# Minibinder swaps against toxin CcdB

Target, bacterial toxin CcdB: MARFDVYRNEHAASSKRFPYLLSVQSELLEDLRTCVVIPLGKAATVSGKPMEKLMPAVTLDGDTWVMYTPELAAVPVAILRKRVGNLQDQRHAILGAIDFLFSGI

Starting minibinder: SEDVFEGDFFFRYEFDEDGNIKKIILMSREKFEKGENYKIFILYSPEIGLFHLAYMKDGELKVLELPLEEAIEKAKEILEKN

This is the structural model for those sequences.
């Protein structure tokens, strides 16, 4: 598991809203039991538009997804099975969103 | 969610469907009044039964696995030093 790896969300209750999980934790350890992730989803048509800095758009295999940064969660590593990509090339937008969550309005 | 003031700290508790703590957001009241909106998160993983103290230090996301009481005390220490 590498930082900014993207996994398919295999949790049936949330996978429609959040098809992918973005790993934002930088360590790959054998004894690691959890990983902090940020869900990726499409913009909700009835919830208003996302904030561009807090919830930026990212590109995964040519498709556009929104980071739901306020929904960050610690999940078991065991559910992170199907890696579908890595967003290291977009790290500045991702890290900017995380910084805004912790230090912005 | 439930907002609680305790001394110089503000806590925002978020709960799951079963009433268990899902997330705690902690802020310093003093720093907030000065316009510094620095937050610390405590995240609960029910499948593992562990709490994760998450905070930003020097532009990097730091994560510690701690029992809840220790995570709260550590968060207060970090907020007082920032």
């Amino acid at each position: 598991m590498a930082r900014f790896d993207v996994y398919r969300n295999e949790h049936a209750a949330s996978s429609k809203r959040f098809p992918y999980l973005l790993s934002v934790q930088s360590e790959l350890l054998e004894d690691l039991r959890t990983c902090v992730v940020i869900p990726l989803g499409k913009a909700a048509t009835v919830s208003g538009k996302p904030m561009e800095k807090l919830m930026p758009a990212v590109t995964l295999d040519g498709d556009t997804w929104v980071m739901y940064t306020p929904e960050l969660a610690a999940v078991p590593v065991a559910i992170l099975r199907k890696r579908v990509g890595n967003l290291q090339d977009q790290r500045h937008a991702i890290l900017g969103a995380i910084d805004f969550l912790f230090s912005g309005i | 969610s439930e907002d609680v003031f305790e001394g110089d700290f503000f806590f925002r508790y978020e709960f799951d469907e079963d009433g268990n703590i899902k997330k705690i957001i902690l802020m310093s009241r003093e720093k907030f009044e000065k316009g510094e909106n620095y937050k610390i998160f405590i995240l609960y993983s029910p499948e593992i039964g562990l709490f994760h103290l998450a905070y930003m230090k020097d532009g990097e996301l730091k994560v510690l696995e701690l029992p809840l009481e220790e995570a709260i005390e550590k968060a207060k220490e970090i907020l007082e030093k920032n």

All structures and binding effects here are computed estimates, untested by experiment.

## Strand 4 and the neighboring loops

Round 1 makes F41L and L50E in the binder. F41, on strand 4, rests against the target's L72, L101 and F102, while loop residue L50 grazes its R33. Binding is expected to increase over the start, and this variant becomes the current lead. L41 keeps only F102, and E50 forms a salt bridge with R33. Either the smaller side chain or the charge pair could be responsible.

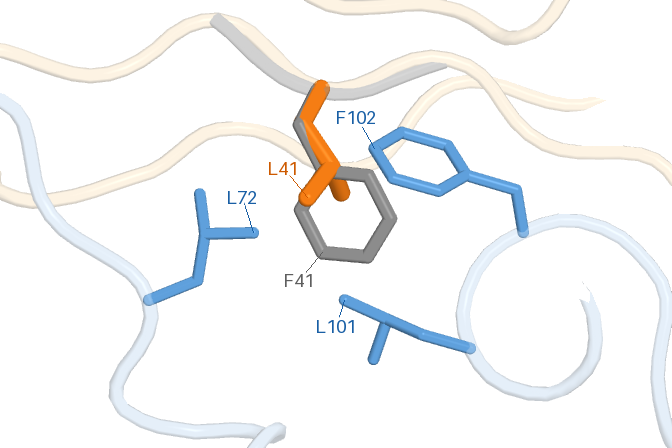
F41L beside the target's L72, L101 and F102, with the old side chain gray, the new one orange and target residues blue. Only one of the repeated predictions is pictured each time, with dashes for its possible hydrogen bonds; the description keeps to bonds found in a majority of the models.

Round 2 tries Y38E, S45P and I48L, all in loops. Y38 skims the target's F102 and S103, S45 hydrogen-bonds to its A74 backbone, and I48 touches its T34 and P76. Interaction is predicted to be disfavored. Proline trades the hydrogen bond for nonpolar contact, L48 keeps the same partners, and the binder's E47 leaves P76. No single cause stands out.

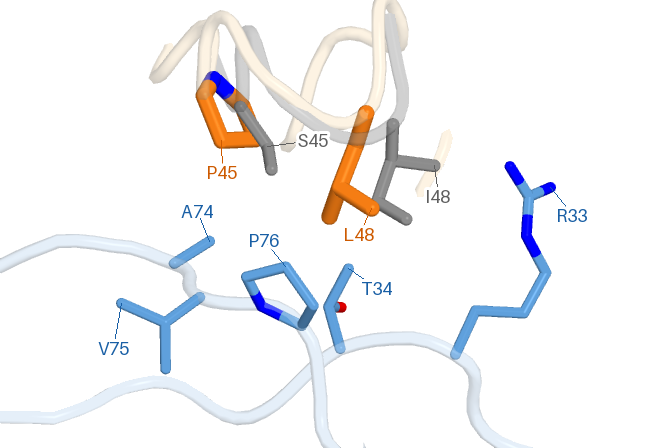
I48L and S45P with the target's R33, T34, A74, V75 and P76.

Round 3 combines K39M, E47I and V63Q. Loop residue K39 hydrogen-bonds to the backbone of the target's L101 and F102, E47 touches its P76, and V63, on strand 6, meets its Q25 and V36. Computed binding is far weaker. The complex cannot be modeled reliably, so new contacts are unknown. Losing lysine's hydrogen-bonding tip or putting an amide against V36 could each hurt.

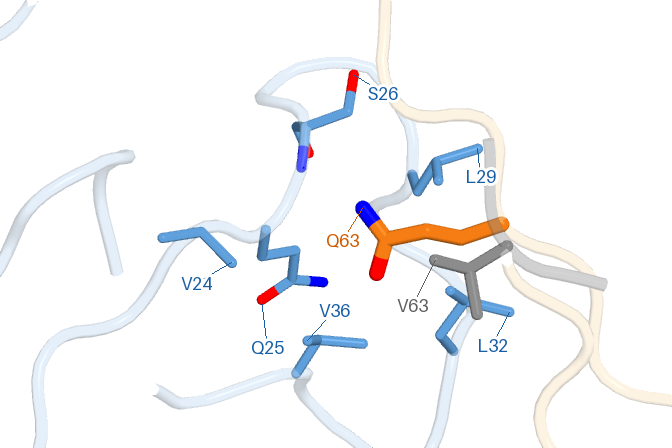
V63Q near the target's Q25, L29, L32 and V36.

## The edges of the sheet

Round 4 makes E14I, E33L and E50I. E14 (strand 2) and E33 (helix 1) have no lasting target contact, while E50 pairs with the target's R33. Binding is expected to stay about level, and the lead stands. I50 only brushes R33, suggesting the salt bridge is dispensable.

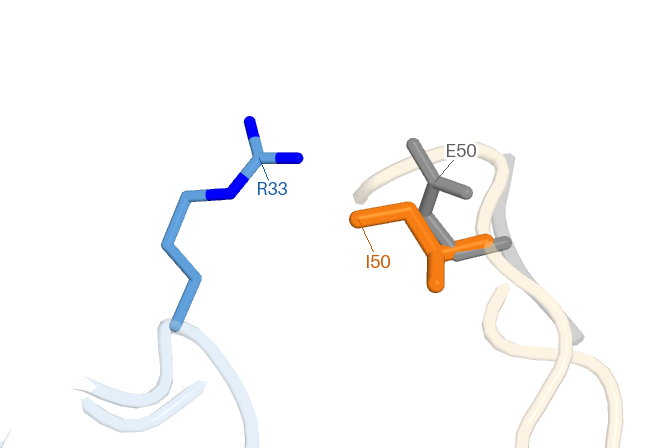
E50I beside the target's R33.

Round 5 pairs Y38F with I48L. Y38 lies at the fringe of the target's F102 and S103, and I48 against its T34 and P76. The model disfavors the interaction. F38 remains peripheral and L48 adds R33, so the contacts do not explain the decline.

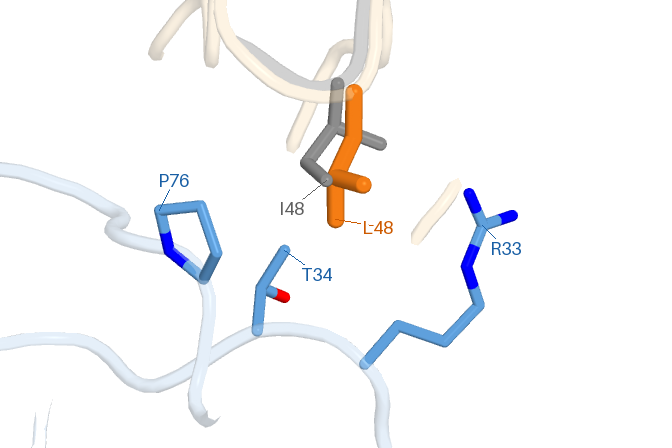
I48L with the target's R33, T34 and P76.

Round 6 tries N37S and A54Y. Loop residue N37 hydrogen-bonds to the target's G104 backbone, and A54, on strand 5, touches its F102. The prediction is weaker binding. S37 bonds to the S103 backbone instead, and Y54 reaches V36, L72 and the A74 backbone. However, the binder's K22 loses a salt bridge to the target's E71, and its K23 a hydrogen bond to P70. The bulky ring may push that edge away.

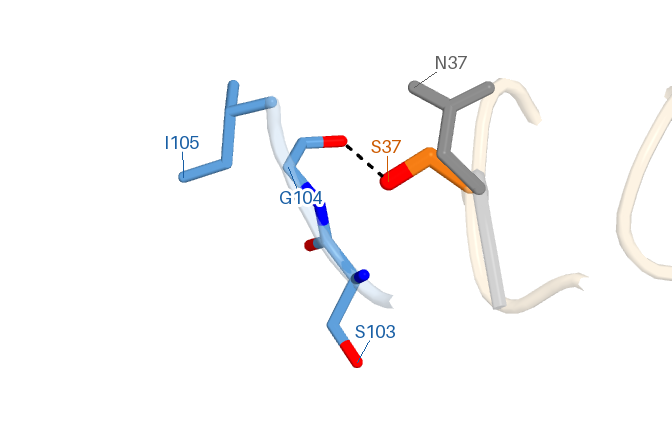
N37S near the target's S103, G104 and I105.

Round 7 combines S28K, I48L and H52A. S28, on strand 3, is off the interface, I48 touches the target's T34 and P76, and H52, on strand 5, hydrogen-bonds to T34 and leans on A74. Binding is expected to increase, and all three swaps enter the lead. L48 lies against R33 and P76, and A52 makes only faint contact. The binder's L43 gains V36 and A74, and its E65 gains L32. Since I48L also appears in two poorer variants, removing histidine's bulk may be what lets the sheet settle.

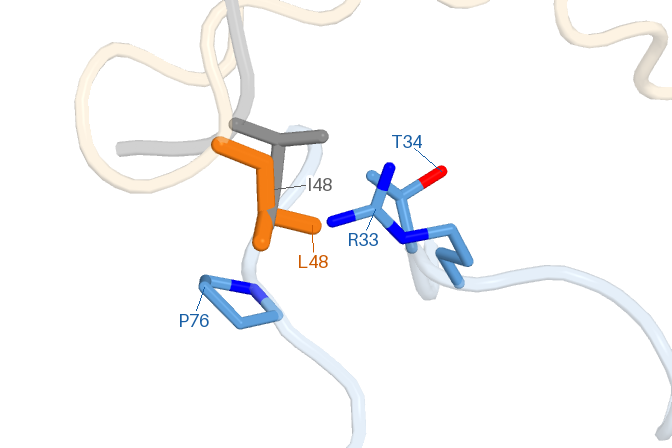
I48L among the target's R33, T34 and P76.

## The middle of the sheet and the loop facing P76

Round 8 makes N20K, L41P and E47G. Loop residue N20 is away from the target, L41 touches its F102, and E47 now hydrogen-bonds to its H11 and touches P76. Interaction is predicted to be strongly disfavored. P41 still meets F102, but G47 loses its partners, the binder's A54 leaves F102, and its S45 releases the A74 backbone. Proline lacks a backbone NH and plausibly distorts strand 4.

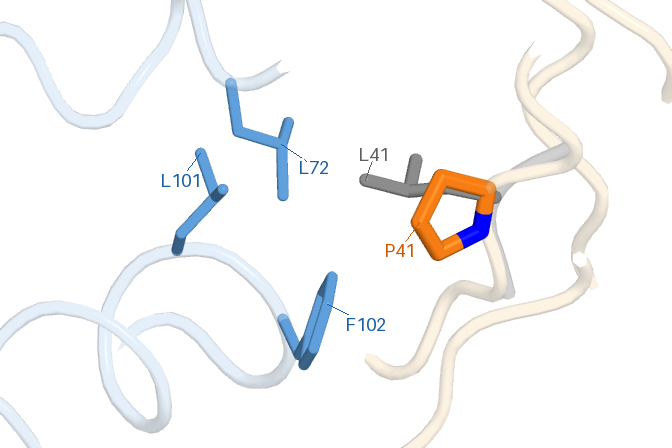
L41P with the target's L72, L101 and F102.

Round 9 tries L43I, E47H and L48Y. L43, on strand 4, covers the target's V36, L72, A73 and A74, E47 engages its H11 and P76, and L48 its R33 and P76. Computed binding is much weaker. I43 loses V36, H47 loses H11, Y48 moves from P76 to T34, and the binder's S45 loses its hydrogen bond. The altered shapes may fit this surface poorly.

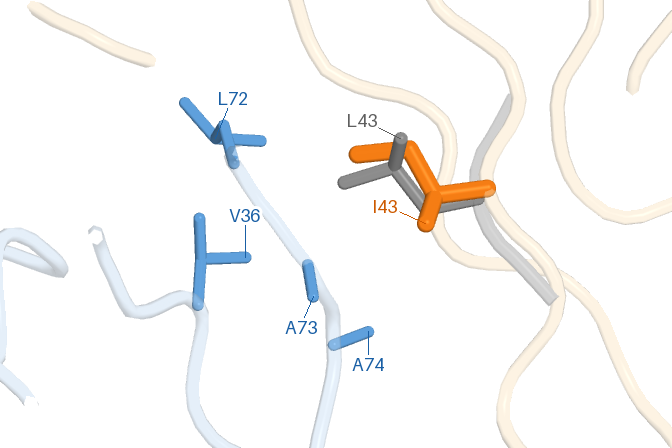
L43I facing the target's V36, L72, A73 and A74.

Round 10 pairs L48I with Y55R. L48 touches the target's R33 and P76, and Y55, on strand 5, grazes its F102. Binding is expected to decrease. I48 adds T34 and R55 stays marginal, while the binder's L43 leaves A74. Leucine may suit position 48 better with A52 present, though Y55R could equally be the cause.

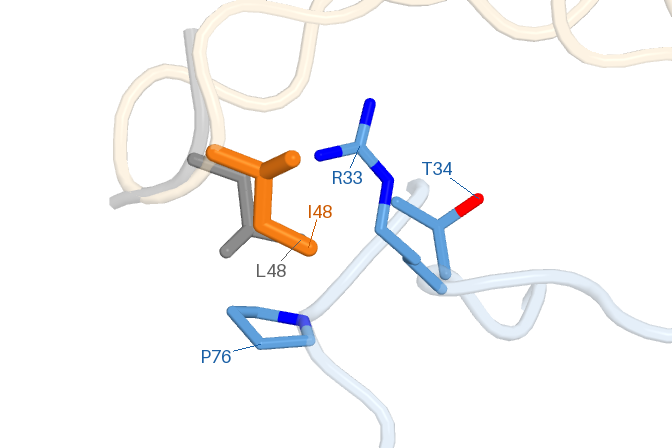
L48I with the target's R33, T34 and P76.

Round 11 makes S45P and E47G. S45 hydrogen-bonds to the target's A74 backbone, and E47 to its H11. The model favors the interaction, and the lead takes both swaps. P45 nestles against T34, A74 and V75, G47 has no stable contact, and the binder's K23 gains a hydrogen bond to the L72 backbone. Each swap has appeared in a poorer variant, so context seems to matter: flexible glycine may help the loop accommodate rigid proline.

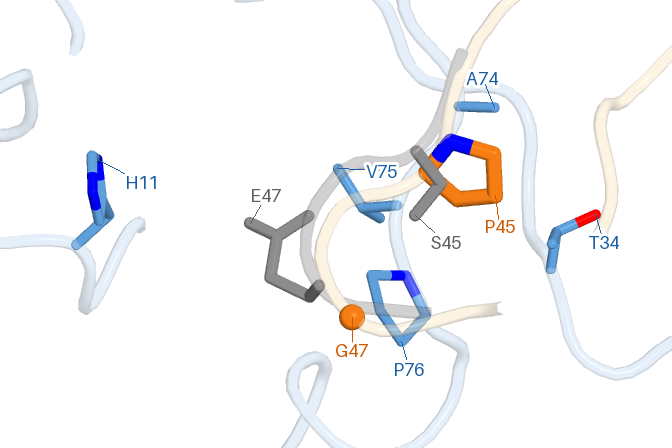
S45P and E47G near the target's H11, T34, A74, V75 and P76.

Round 12 tries E33L and Y44N. E33 is off the interface, and Y44, on strand 4, only skims the target's A74. Computed binding is essentially unaltered, so neither swap is kept. N44 stays marginal. The binder's P46 gains P76 as its N37 loses S103, changes that may cancel.

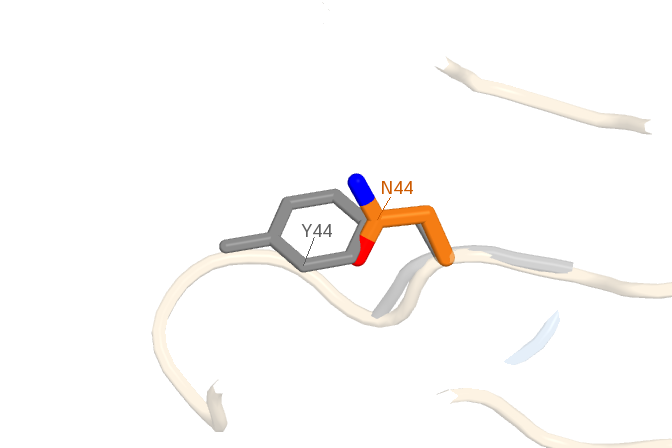
Y44N, with no target residue close enough to draw.

Round 13 combines Y44N, E50I and K62N. Y44 brushes the target's A74, E50 pairs with its R33, and K62, on strand 6, makes no lasting contact. Binding is expected to increase, giving a new lead. I50 lies against R33, probably along its nonpolar stem, and the binder's P46 again reaches P76. Y44N and E50I each appeared in level variants, so the gain may come from their combination or from K62N.

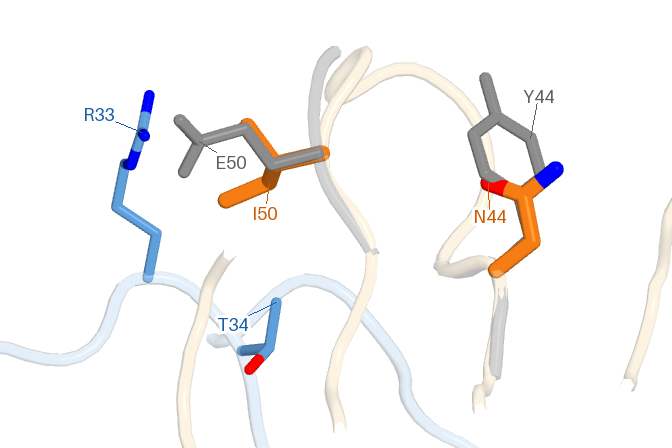
E50I and Y44N with the target's R33 and T34.

Round 14 makes P45S, L48Y and V63W. P45 touches the target's T34, A74 and V75, L48 its R33 and P76, and V63 its L29, L32 and V36. Interaction is predicted to be heavily disfavored. S45 regains its hydrogen bond, Y48 trades R33 for I79, and W63 adds Q25 and a hydrogen bond to T34. Yet the binder's K23 loses L72 and its P46 loses P76, suggesting that the large rings or the missing proline unseat the binder.

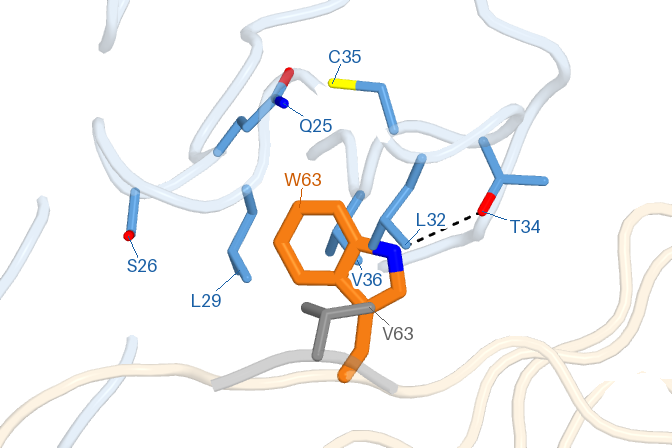
V63W among the target's Q25, L29, L32, T34 and V36.

## The patch around the target's F102

Round 15 tries K31A, Y38K and L41A. K31, in helix 1, is off the interface, Y38 grazes the target's F102 and S103, and L41 touches F102. Predicted binding is about unchanged, and the lead stays. A41 still meets F102, while the binder's L43 gains V36 and its A54 loses F102. Position 41 apparently needs little bulk.

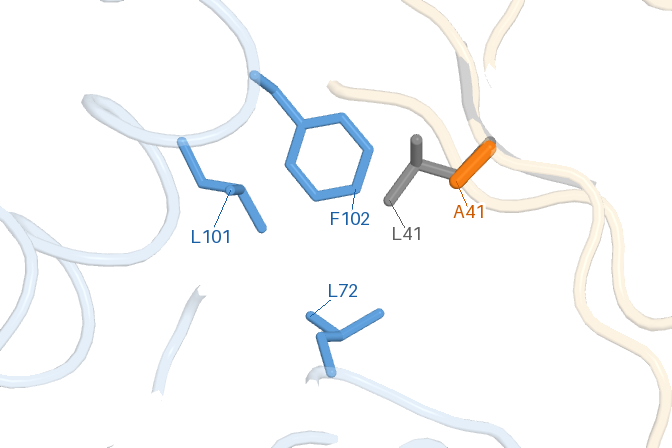
L41A near the target's L72, L101 and F102.

Round 16 combines K39I, A52D and E60W. K39 hydrogen-bonds to the backbone of the target's L101, F102 and I105, A52 skims its T34 and A74, and E60, on strand 6, forms a salt bridge with its R3. Binding is expected to decrease sharply. I39 keeps only F102, W60 loses the salt bridge, and D52 hydrogen-bonds to T34. The lost polar links and a partly buried charge at 52 are all plausible costs.

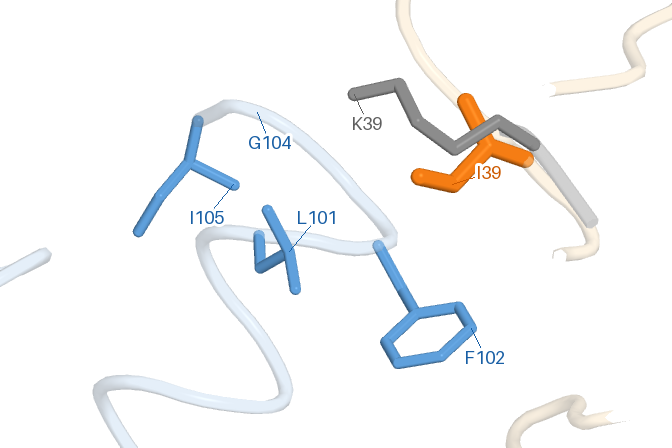
K39I beside the target's L101, F102, G104 and I105.

Round 17 makes Y38R, L41I and I50P. Y38 borders the target's F102 and S103, L41 touches F102, and I50 rests on its R33. The model disfavors the interaction. R38 stays peripheral and I41 adds L101, but P50 draws back from R33 and the binder's E65 loses packing against T34. Proline may misshape this part of the loop.

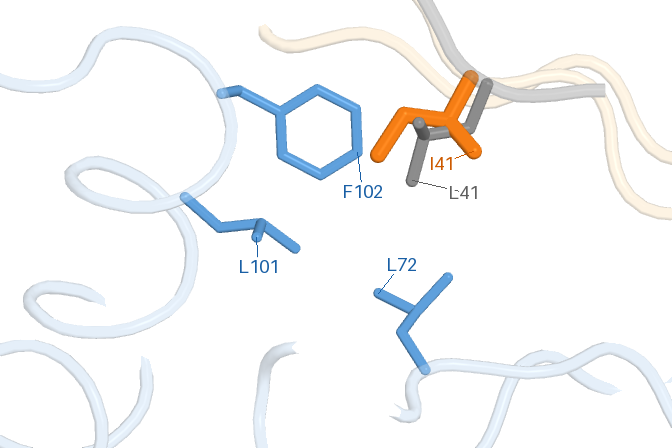
L41I with the target's L72, L101 and F102.

## What CcdB asks of a binder

The round 13 design is the best overall, with a confidently modeled interface and predicted binding far stronger than the start. It carries S28K, F41L, Y44N, S45P, E47G, I48L, L50I, H52A and K62N.

Its sequence: SEDVFEGDFFFRYEFDEDGNIKKIILMKREKFEKGENYKILILNPPGLGIFALAYMKDGELNVLELPLEEAIEKAKEILEKN

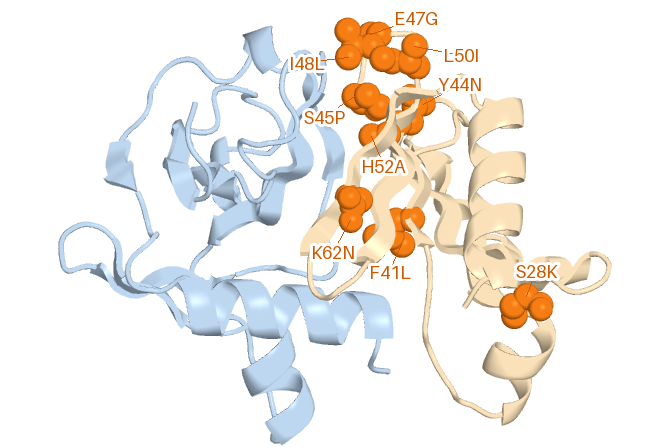
The final complex, target pale blue and binder pale orange, with side chains that differ from the start as orange spheres.

The predictions favor a sheet of small to medium nonpolar side chains. The binder's L41, A54, M56 and L61 gather around the target's F102, with alanine tolerated at 41. Its L43 covers the target's L72 to A74, its V63 meets L29, L32 and V36, and position 52 does well as alanine. In the loop, the favored arrangement is P45 with G47, alongside P46, L48 and I50, fitted to the target's R33, T34 and A74 to P76.

Polar side chains hold the rim. The binder's K39 bonds to the backbone at the target's C-terminus, and both variants replacing it fare far worse. Its K23 bonds to the P70 and L72 backbone, its E60 pairs with R3, and its E65 bonds to R33 and T34.

The predictions argue against large aromatics at binder positions 48, 54 and 63, proline at 41 or 50, and aspartate at 52. Every swap came with others, so these preferences are inferences, but extra contacts alone do not ensure tighter predicted binding.